# Substitutions in a minibinder designed against a Novosphingobium thioesterase

The target was a thioesterase from Novosphingobium.

Target sequence: MTSPPPLTSLAPVNGTIVPSGNEDASGSHHYPLRVYYDDTDAGGVVYHANYVAWFERARSDLLEVLGIDQSAALEDGSGLYTVAEVHVRYLAPARLGDTVIIVTTAQQVGKVRCTLHQTAWRGETKLAEGVVKVGFIGRDGRPRRQPEAGNRPSPLSHPYTPLRPHPLRKDTNDPRPARPHA

Starting binder sequence: PPPRRATLSVPRGLSDPARRAELKRELRALLPGASDAVLDRILSRLSAPGDPRAPDEALEMIARYGPHGYPHFSLRSEDGHTVVTYAASEEDAQ

Co-folded model of the target and the binder:
């Protein structure tokens, strides 16, 4: 018998697209995480270097929420999204046990590149802020147009994309991110 | 006292051993907690022209081992180089 251990059927722990409460504003992607020991230095403080990694995890989660399978795109040679440029400003430390919400919005979406704004929050406290330019890169490392996806805009420009049912996401767990700011 | 700005510019496709050794010394000064093996891997990723995952992998390692005390960090591609900057202010980061 080679079956894995029995597991409770759980939804993946993904961020969510949070629509704007204002008709003329874009929504945002909210990605929650908890600070654990391996995220901290000897004093229990998350230093600014971890925000870069947390921003990357949030961007990866956003692509999954939008239905983009980066592993499949890499394997079939169509390409992948990668960082062309990142700028991060560190504002305040996070500490062991904090819940941190990463908020991502699209500032500019082009055919080859997108500019994202990312912030990290503990409750109403902004911990870090960054601007990230991502590009779509083929297997040869050269820029390419983002996947056609028919005639629709880049997936990074759809903050209101309805969450499609995913087999793992229809499980009984309903994670709720904290409100990112006042 | 740490300088207001610290930057490293790595050409993609780096193959000259003398230039690589020079850049490794500069990188070691920027990342004093990183082992020799880590520094070599970072340089390989910063200089890798044909691997689409290399920029993100370099970013993760540089972020993990980067110097403390700089509130601004950037990484960008410019004229065939990967440029990493730590700065005391947004103005200094440019």
């Amino acid at each position: 018998m080679t079956s894995p251990p029995p597991l409770t059927s759980l939804a993946p722990v993904n961020g969510t697209i949070v629509p704007s409460g204002n008709e003329d504003a874009s929504g945002s992607h909210h990605y929650p995480l908890r600070v654990y020991y391996d995220d901290t230095d000897a004093g229990g403080v998350v230093y600014h270097a971890n925000y870069v990694a947390w921003f990357e995890r949030a961007r990866s989660d956003l692509l999954e929420v939008l239905g983009i399978d980066q592993s499949a795109a890499l394997e079939d040679g169509s390409g992948l999204y990668t960082v062309a440029e990142v700028h991060v400003r560190y504002l305040a430390p996070a500490r062991l046990g904090d819940t941190v919400i990463i908020v991502t919005t699209a500032q500019q979406v082009g055919k080859v590149r997108c500019t994202l704004h990312q912030t990290a929050w503990r409750g109403e406290t902004k911990l870090a802020e960054g601007v990230v330019k991502v590009g779509f890169i083929g297997r040869d490392g050269r820029p390419r147009r983002q996947p056609e996806a028919g005639n629709r805009p880049s997936p990074l420009s759809h903050p209101y994309t309805p969450l499609r049912p995913h087999p793992l996401r229809k499980d009984t767990n309903d994670p709720r991110p904290a409100r990112p700011h006042a | 006292p740490p300088p207001r700005r610290a930057t490293l510019s790595v050409p993609r496709g780096l193959s000259d051993p003398a230039r690589r050794a020079e850049l490794k010394r500069e990188l070691r000064a920027l990342l004093p907690g990183a082992s020799d093996a880590v520094l070599d891997r970072i340089l390989s990723r910063l200089s890798a022209p044909g691997d689409p995952r290399a920029p993100d992998e370099a970013l993760e390692m540089i972020a993990r081992y980067g110097p403390h005390g700089y509130p601004h960090f950037s990484l960008r591609s410019e004229d065939g180089h990967t440029v990493v900057t730590y700065a005391a202010s947004e103005e200094d980061a440019q």

All structures and outcomes described here were computed, and none was measured experimentally.

## Y70R + L75I

Introducing Y70R + L75I lowered the binder's predicted affinity, so the starting sequence remained the working design. Binder loop residue Y70 had made a backbone hydrogen bond to target H48, whereas the arginine lay against target Y90 and L91 and bonded to the L91 backbone. Binder strand position 75 stayed paired with target V86. The pose shifted, with binder G69 taking over the bond to target H48, and neither substitution could be blamed alone.

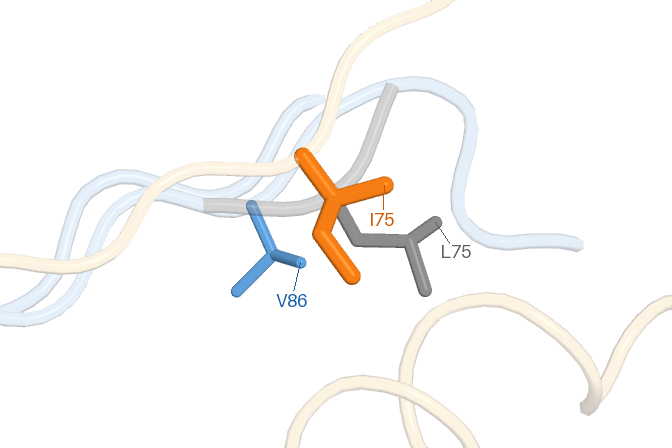
Binder substitution L75I beside target V86, with the old side chain in gray, the new one in orange and the target in blue. In every panel, a dashed line is a polar contact in that particular model; a bond that most other predictions lack is treated as absent in the text.

## R12E + P71R + F73Q

When R12E + P71R + F73Q was introduced, tighter binding was predicted, and this variant became the working design. Binder F73 had rested against target V52 and Y90. The glutamine gave up V52 but added a hydrogen bond to Y90, which a phenylalanine side chain cannot offer. Binder positions 71 and 73 kept their backbone pairing with target Y90 and V88, while position 12 had no lasting contact. Binder E60 and E90 also reached target V52 and R89, respectively. The new hydrogen bond plausibly helped, although its effect was not isolated.

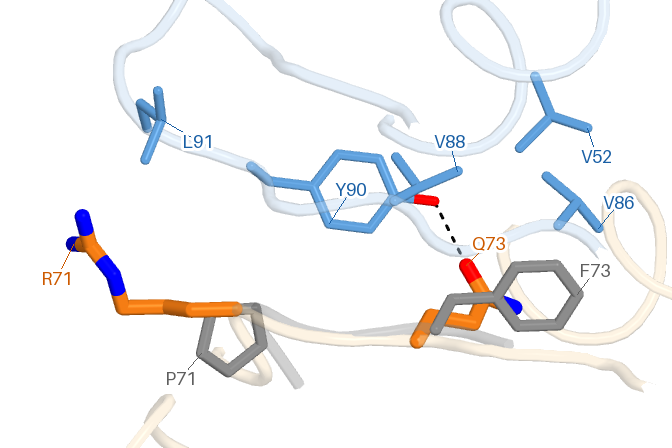
Binder substitutions F73Q and P71R with target V52, V86, V88, Y90 and L91.

## L59T + Q73I

The L59T + Q73I variant was expected to bind less avidly than the working design and was set aside. Binder helix position 59 still touched target V52 and V86, but threonine is smaller and more polar than leucine, and probably suited these valines less well. Binder I73 kept the backbone pairing with target V88 but lost the contact with Y90, including the hydrogen bond. Binder H72 also parted from target R89.

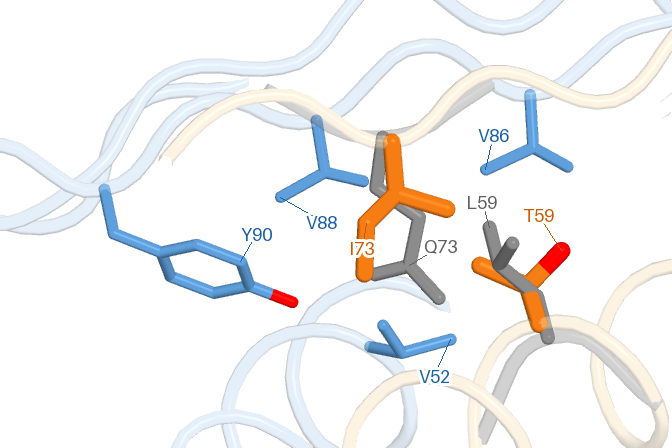
Binder substitutions Q73I and L59T with target V52, V86, V88 and Y90.

## R64V + L75N

Much weaker binding was computed for R64V + L75N, which was discarded. Binder helix residue R64 had leaned on target A49, and binder L75 had paired with the backbone of target V86. The variant could not be placed reliably, so its contacts were unknown. Valine is poorly suited to helices and asparagine to strands, so either may have unsettled the binder's structure.

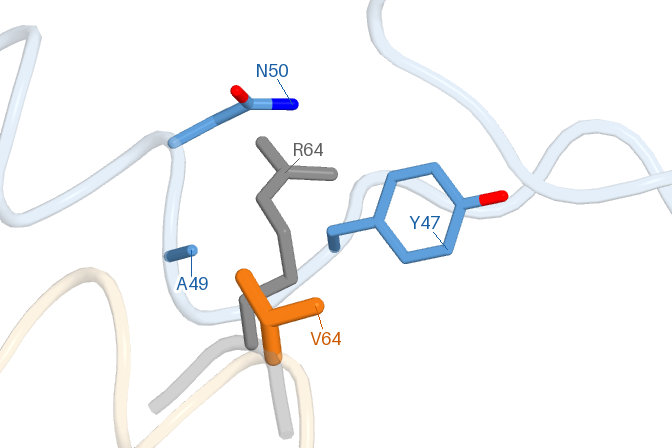
Binder substitution R64V, superimposed on the working design's pose, with target Y47, A49 and N50.

## P55Y + Y70I

P55Y + Y70I, applied to the working design, yielded a binder of similar predicted affinity and was not kept. Binder helix residue P55 had touched target V83, and the larger tyrosine reached A84 as well. Binder position 70 only grazed target H48 and Y90 with either side chain. Elsewhere, binder R71 gained a hydrogen bond to the target Y90 backbone, while binder P52 lost target T82, so gains and losses may have cancelled.

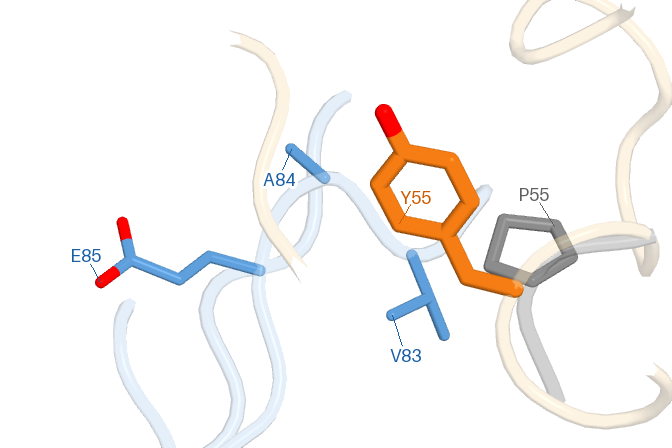
Binder substitution P55Y with target V83, A84 and E85.

## A63L + R71V

Introducing A63L + R71V sharply lowered predicted affinity, and the working design stood. Binder helix residue A63 had sat against target H48 and A49, and binder R71 had paired with the backbone of target Y90. No dependable complex emerged for the variant. Leucine may have been too bulky for a space that fitted alanine, but R71V could also have contributed.

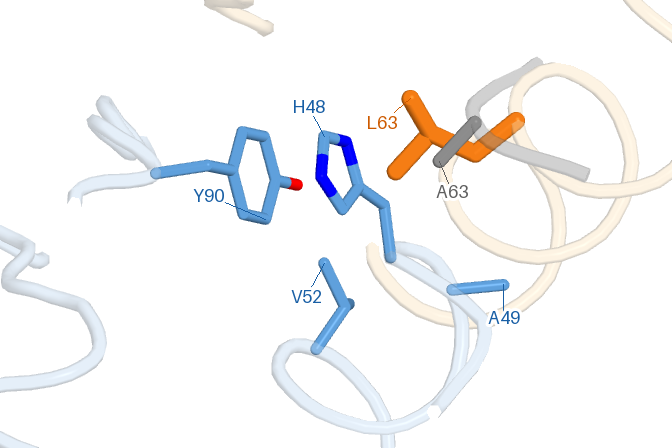
Binder substitution A63L with target H48, A49, V52 and Y90.

## P52A + Y70F

With P52A + Y70F introduced, modelled binding held about steady, and neither substitution was retained. Alanine at binder loop position 52 met target L80 and T82 as proline had, suggesting that the ring was dispensable. Binder F70 settled against target Y90, which the tyrosine had only brushed, without evident benefit.

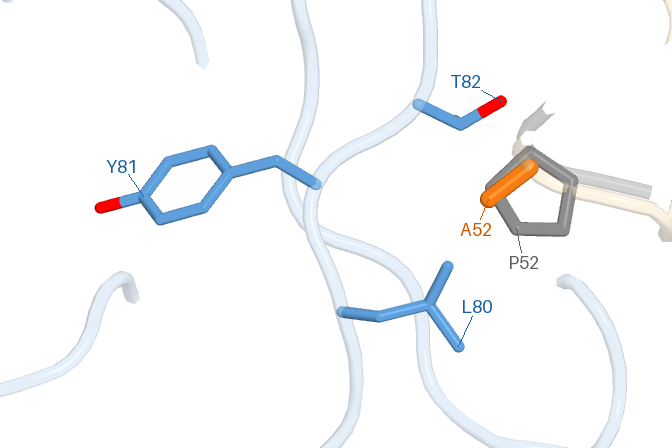
Binder substitution P52A with target L80, Y81 and T82.

## D56W + R71V + R76N

The D56W + R71V + R76N variant was predicted to bind far less avidly than the working design and was dropped. Binder helix residue D56 had touched target E56 and formed a salt bridge with target R59, which a bulky, uncharged tryptophan cannot reproduce. On the binder strand, R71 had paired with target Y90 and R76 had lain against target E85. With no trustworthy pose and simultaneous changes, the salt bridge was only one candidate explanation.

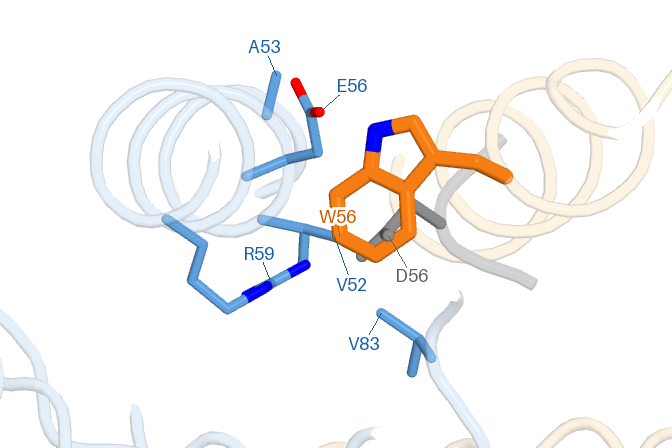
Binder substitution D56W with target V52, A53, E56, R59 and V83.

## H72Y + Q73M

Essentially unaltered binding was computed for H72Y + Q73M, which was not adopted. Binder H72 had contacted target R89, and the tyrosine kept this while also touching and hydrogen bonding to target H87. Binder M73 still paired with target V88 and touched Y90, but lost the hydrogen bond to the latter. Binder L59 and E60 also withdrew from target V52. These losses may have offset a gain at position 72.

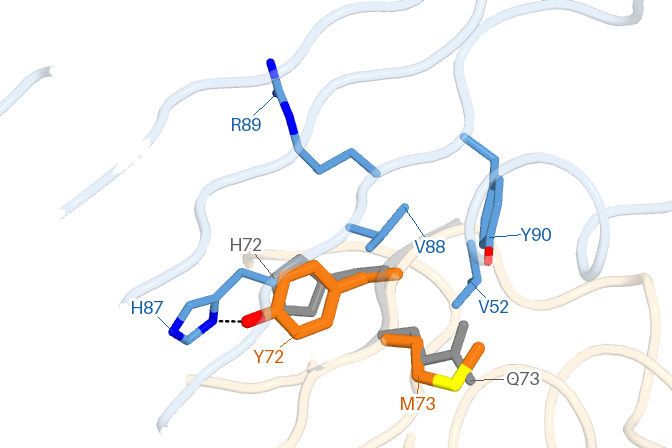
Binder substitutions Q73M and H72Y with target V52, H87, V88, R89 and Y90.

## D56A + R76V

Applying D56A + R76V yielded a far looser binder in the prediction, and it was rejected. No credible binding arrangement was found. Alanine removed the binder carboxylate that had paired with target R59, and valine removed a positive charge beside target E85. Binder positions 56 and 76 had again changed together, suggesting that at least one mattered without showing which.

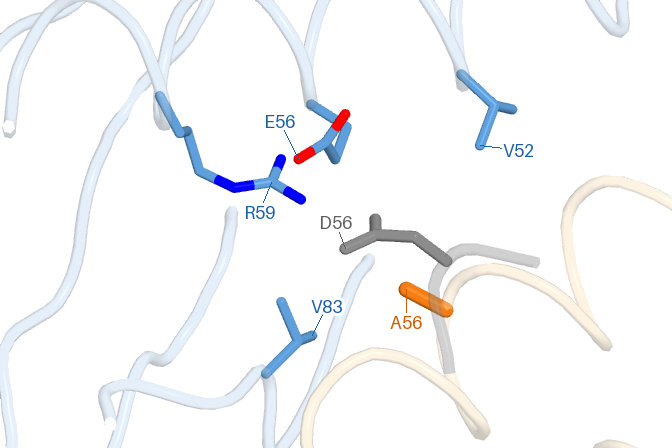
Binder substitution D56A, superimposed on the working design's pose, with target V52, E56, R59 and V83.

## P49E + G66K

Introducing P49E + G66K raised predicted affinity, and both substitutions entered the working design. Neither binder loop position had touched the target consistently, and E49 still did not. K66, however, hydrogen bonded to target H48, presumably because lysine supplied a long polar side chain where glycine had none. Binder R71 gained a bond to the target L91 backbone, while binder E90 lost target R89. The lysine offered the more direct explanation, though an indirect effect of P49E remained possible.

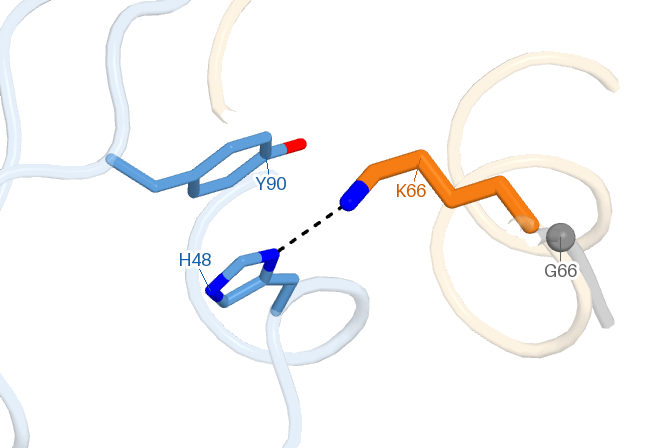
Binder substitution G66K with target H48 and Y90.

## K66I + H72Y + Q73L

The K66I + H72Y + Q73L variant was expected to bind about as well as the working design, which was left unchanged. The nonpolar binder residues I66 and L73 forfeited the hydrogen bonds to target H48 and Y90, although backbone pairing with V88 survived. Binder Y72 again bonded to target H87, and binder E90 regained target R89, possibly compensating.

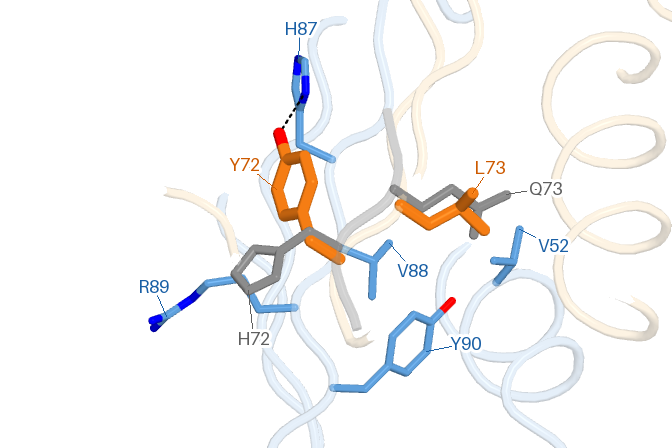
Binder substitutions Q73L and H72Y with target V52, H87, V88, R89 and Y90.

## K66F + S77F

Far weaker binding was computed for K66F + S77F, and it was not carried forward. Binder F66 lost the hydrogen bond to target H48. Binder strand position 77 kept its backbone pairing with target A84, and the phenylalanine also pressed against that residue. These contacts did not explain so large a decline, since the variant containing K66I had tolerated losing the same bond.

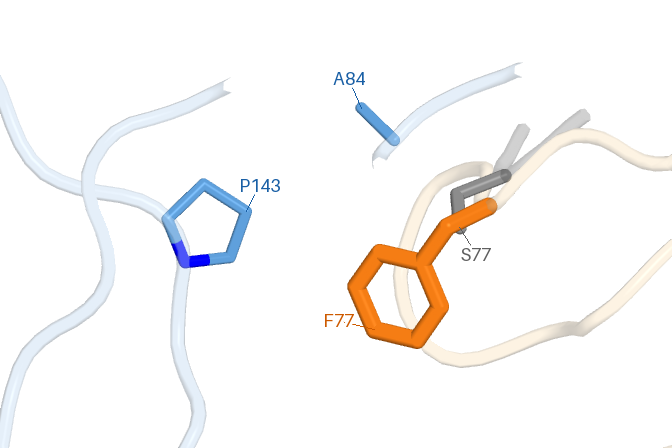
Binder substitution S77F with target A84 and P143.

## H72Y + S77R

When H72Y + S77R was introduced, predicted binding tightened, and the variant became the working design. Binder position 72 exchanged its contact with target R89 for packing and a hydrogen bond with H87, while binder E90 returned to target R89. Binder R77 simply preserved the backbone pairing with target A84. The tyrosine may have paid off here because binder K66 and Q73 were intact, but a contribution from S77R could not be excluded.

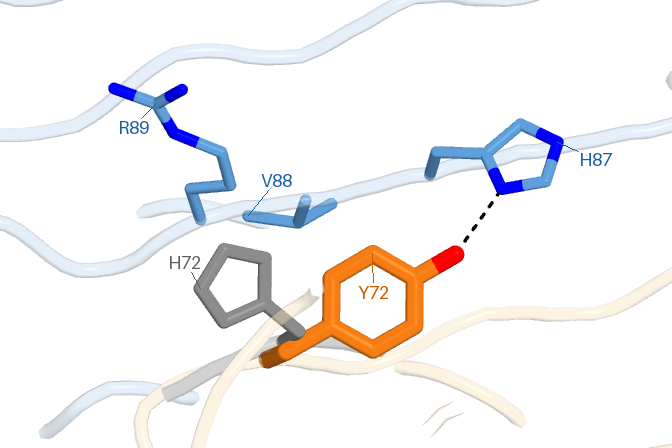
Binder substitution H72Y with target H87, V88 and R89.

## A63L + K66E

A63L + K66E, applied to the working design, yielded a binder predicted to be much looser, and it was discarded. Binder L63 still met target H48 and A49, but E66 lost the lysine's hydrogen bond and packing with H48. New contacts from binder E60, Y72 and Q73 to target A53, R89 and Y90, respectively, did not compensate. Both variants containing A63L fared very poorly, consistent with crowding, although neither isolated it.

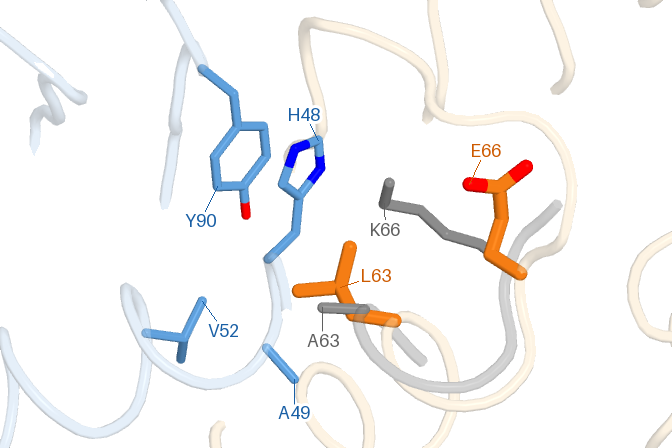
Binder substitutions A63L and K66E with target H48, A49, V52 and Y90.

## The resulting design and the target's preferences

The best design carried R12E + P49E + G66K + P71R + H72Y + F73Q + S77R. It was predicted to bind far better than the starting design, through a confidently modelled interface.

Final binder sequence: PPPRRATLSVPEGLSDPARRAELKRELRALLPGASDAVLDRILSRLSAEGDPRAPDEALEMIARYKPHGYRYQSLRREDGHTVVTYAASEEDAQ

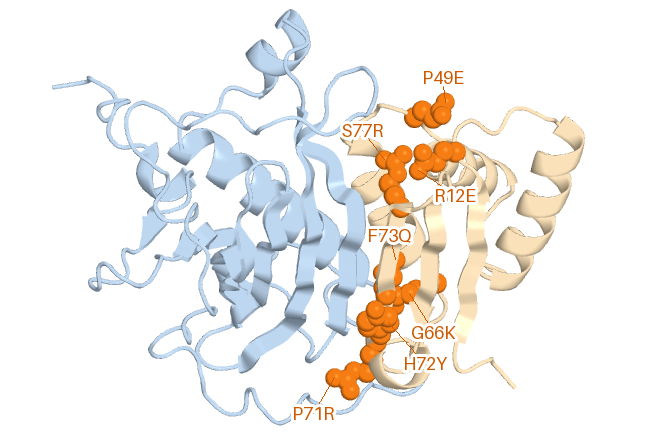
The whole final complex, with the target in pale blue, the binder in pale orange and side chains that differ from the start as orange spheres.

The predictions favored a binder strand whose positions 71, 73, 75 and 77 paired with the backbone of target Y90, V88, V86 and A84. Hydrogen-bonding side chains supplemented this pairing: binder R71 reached the backbone of target Y90 and L91, while binder Y72, Q73 and loop residue K66 engaged target H87, Y90 and H48, respectively. Nonpolar replacements at 66 or 73 at best broke even, and only alongside H72Y.

On the binder helix, the predictions favored a hydrophobic leucine at 59 against target V52 and V86, and a small alanine at 63 against target H48 and A49. The preferred charges complemented the target, with binder D56 and E90 forming salt bridges to target R59 and R89, and binder R76 lying beside target E85.

The changes to avoid, each inferred from combined substitutions, were added bulk at binder position 63, joint removal of D56 and R76, valine at 64 or 71, asparagine at 75, phenylalanine at 66 or 77, and glutamate at 66.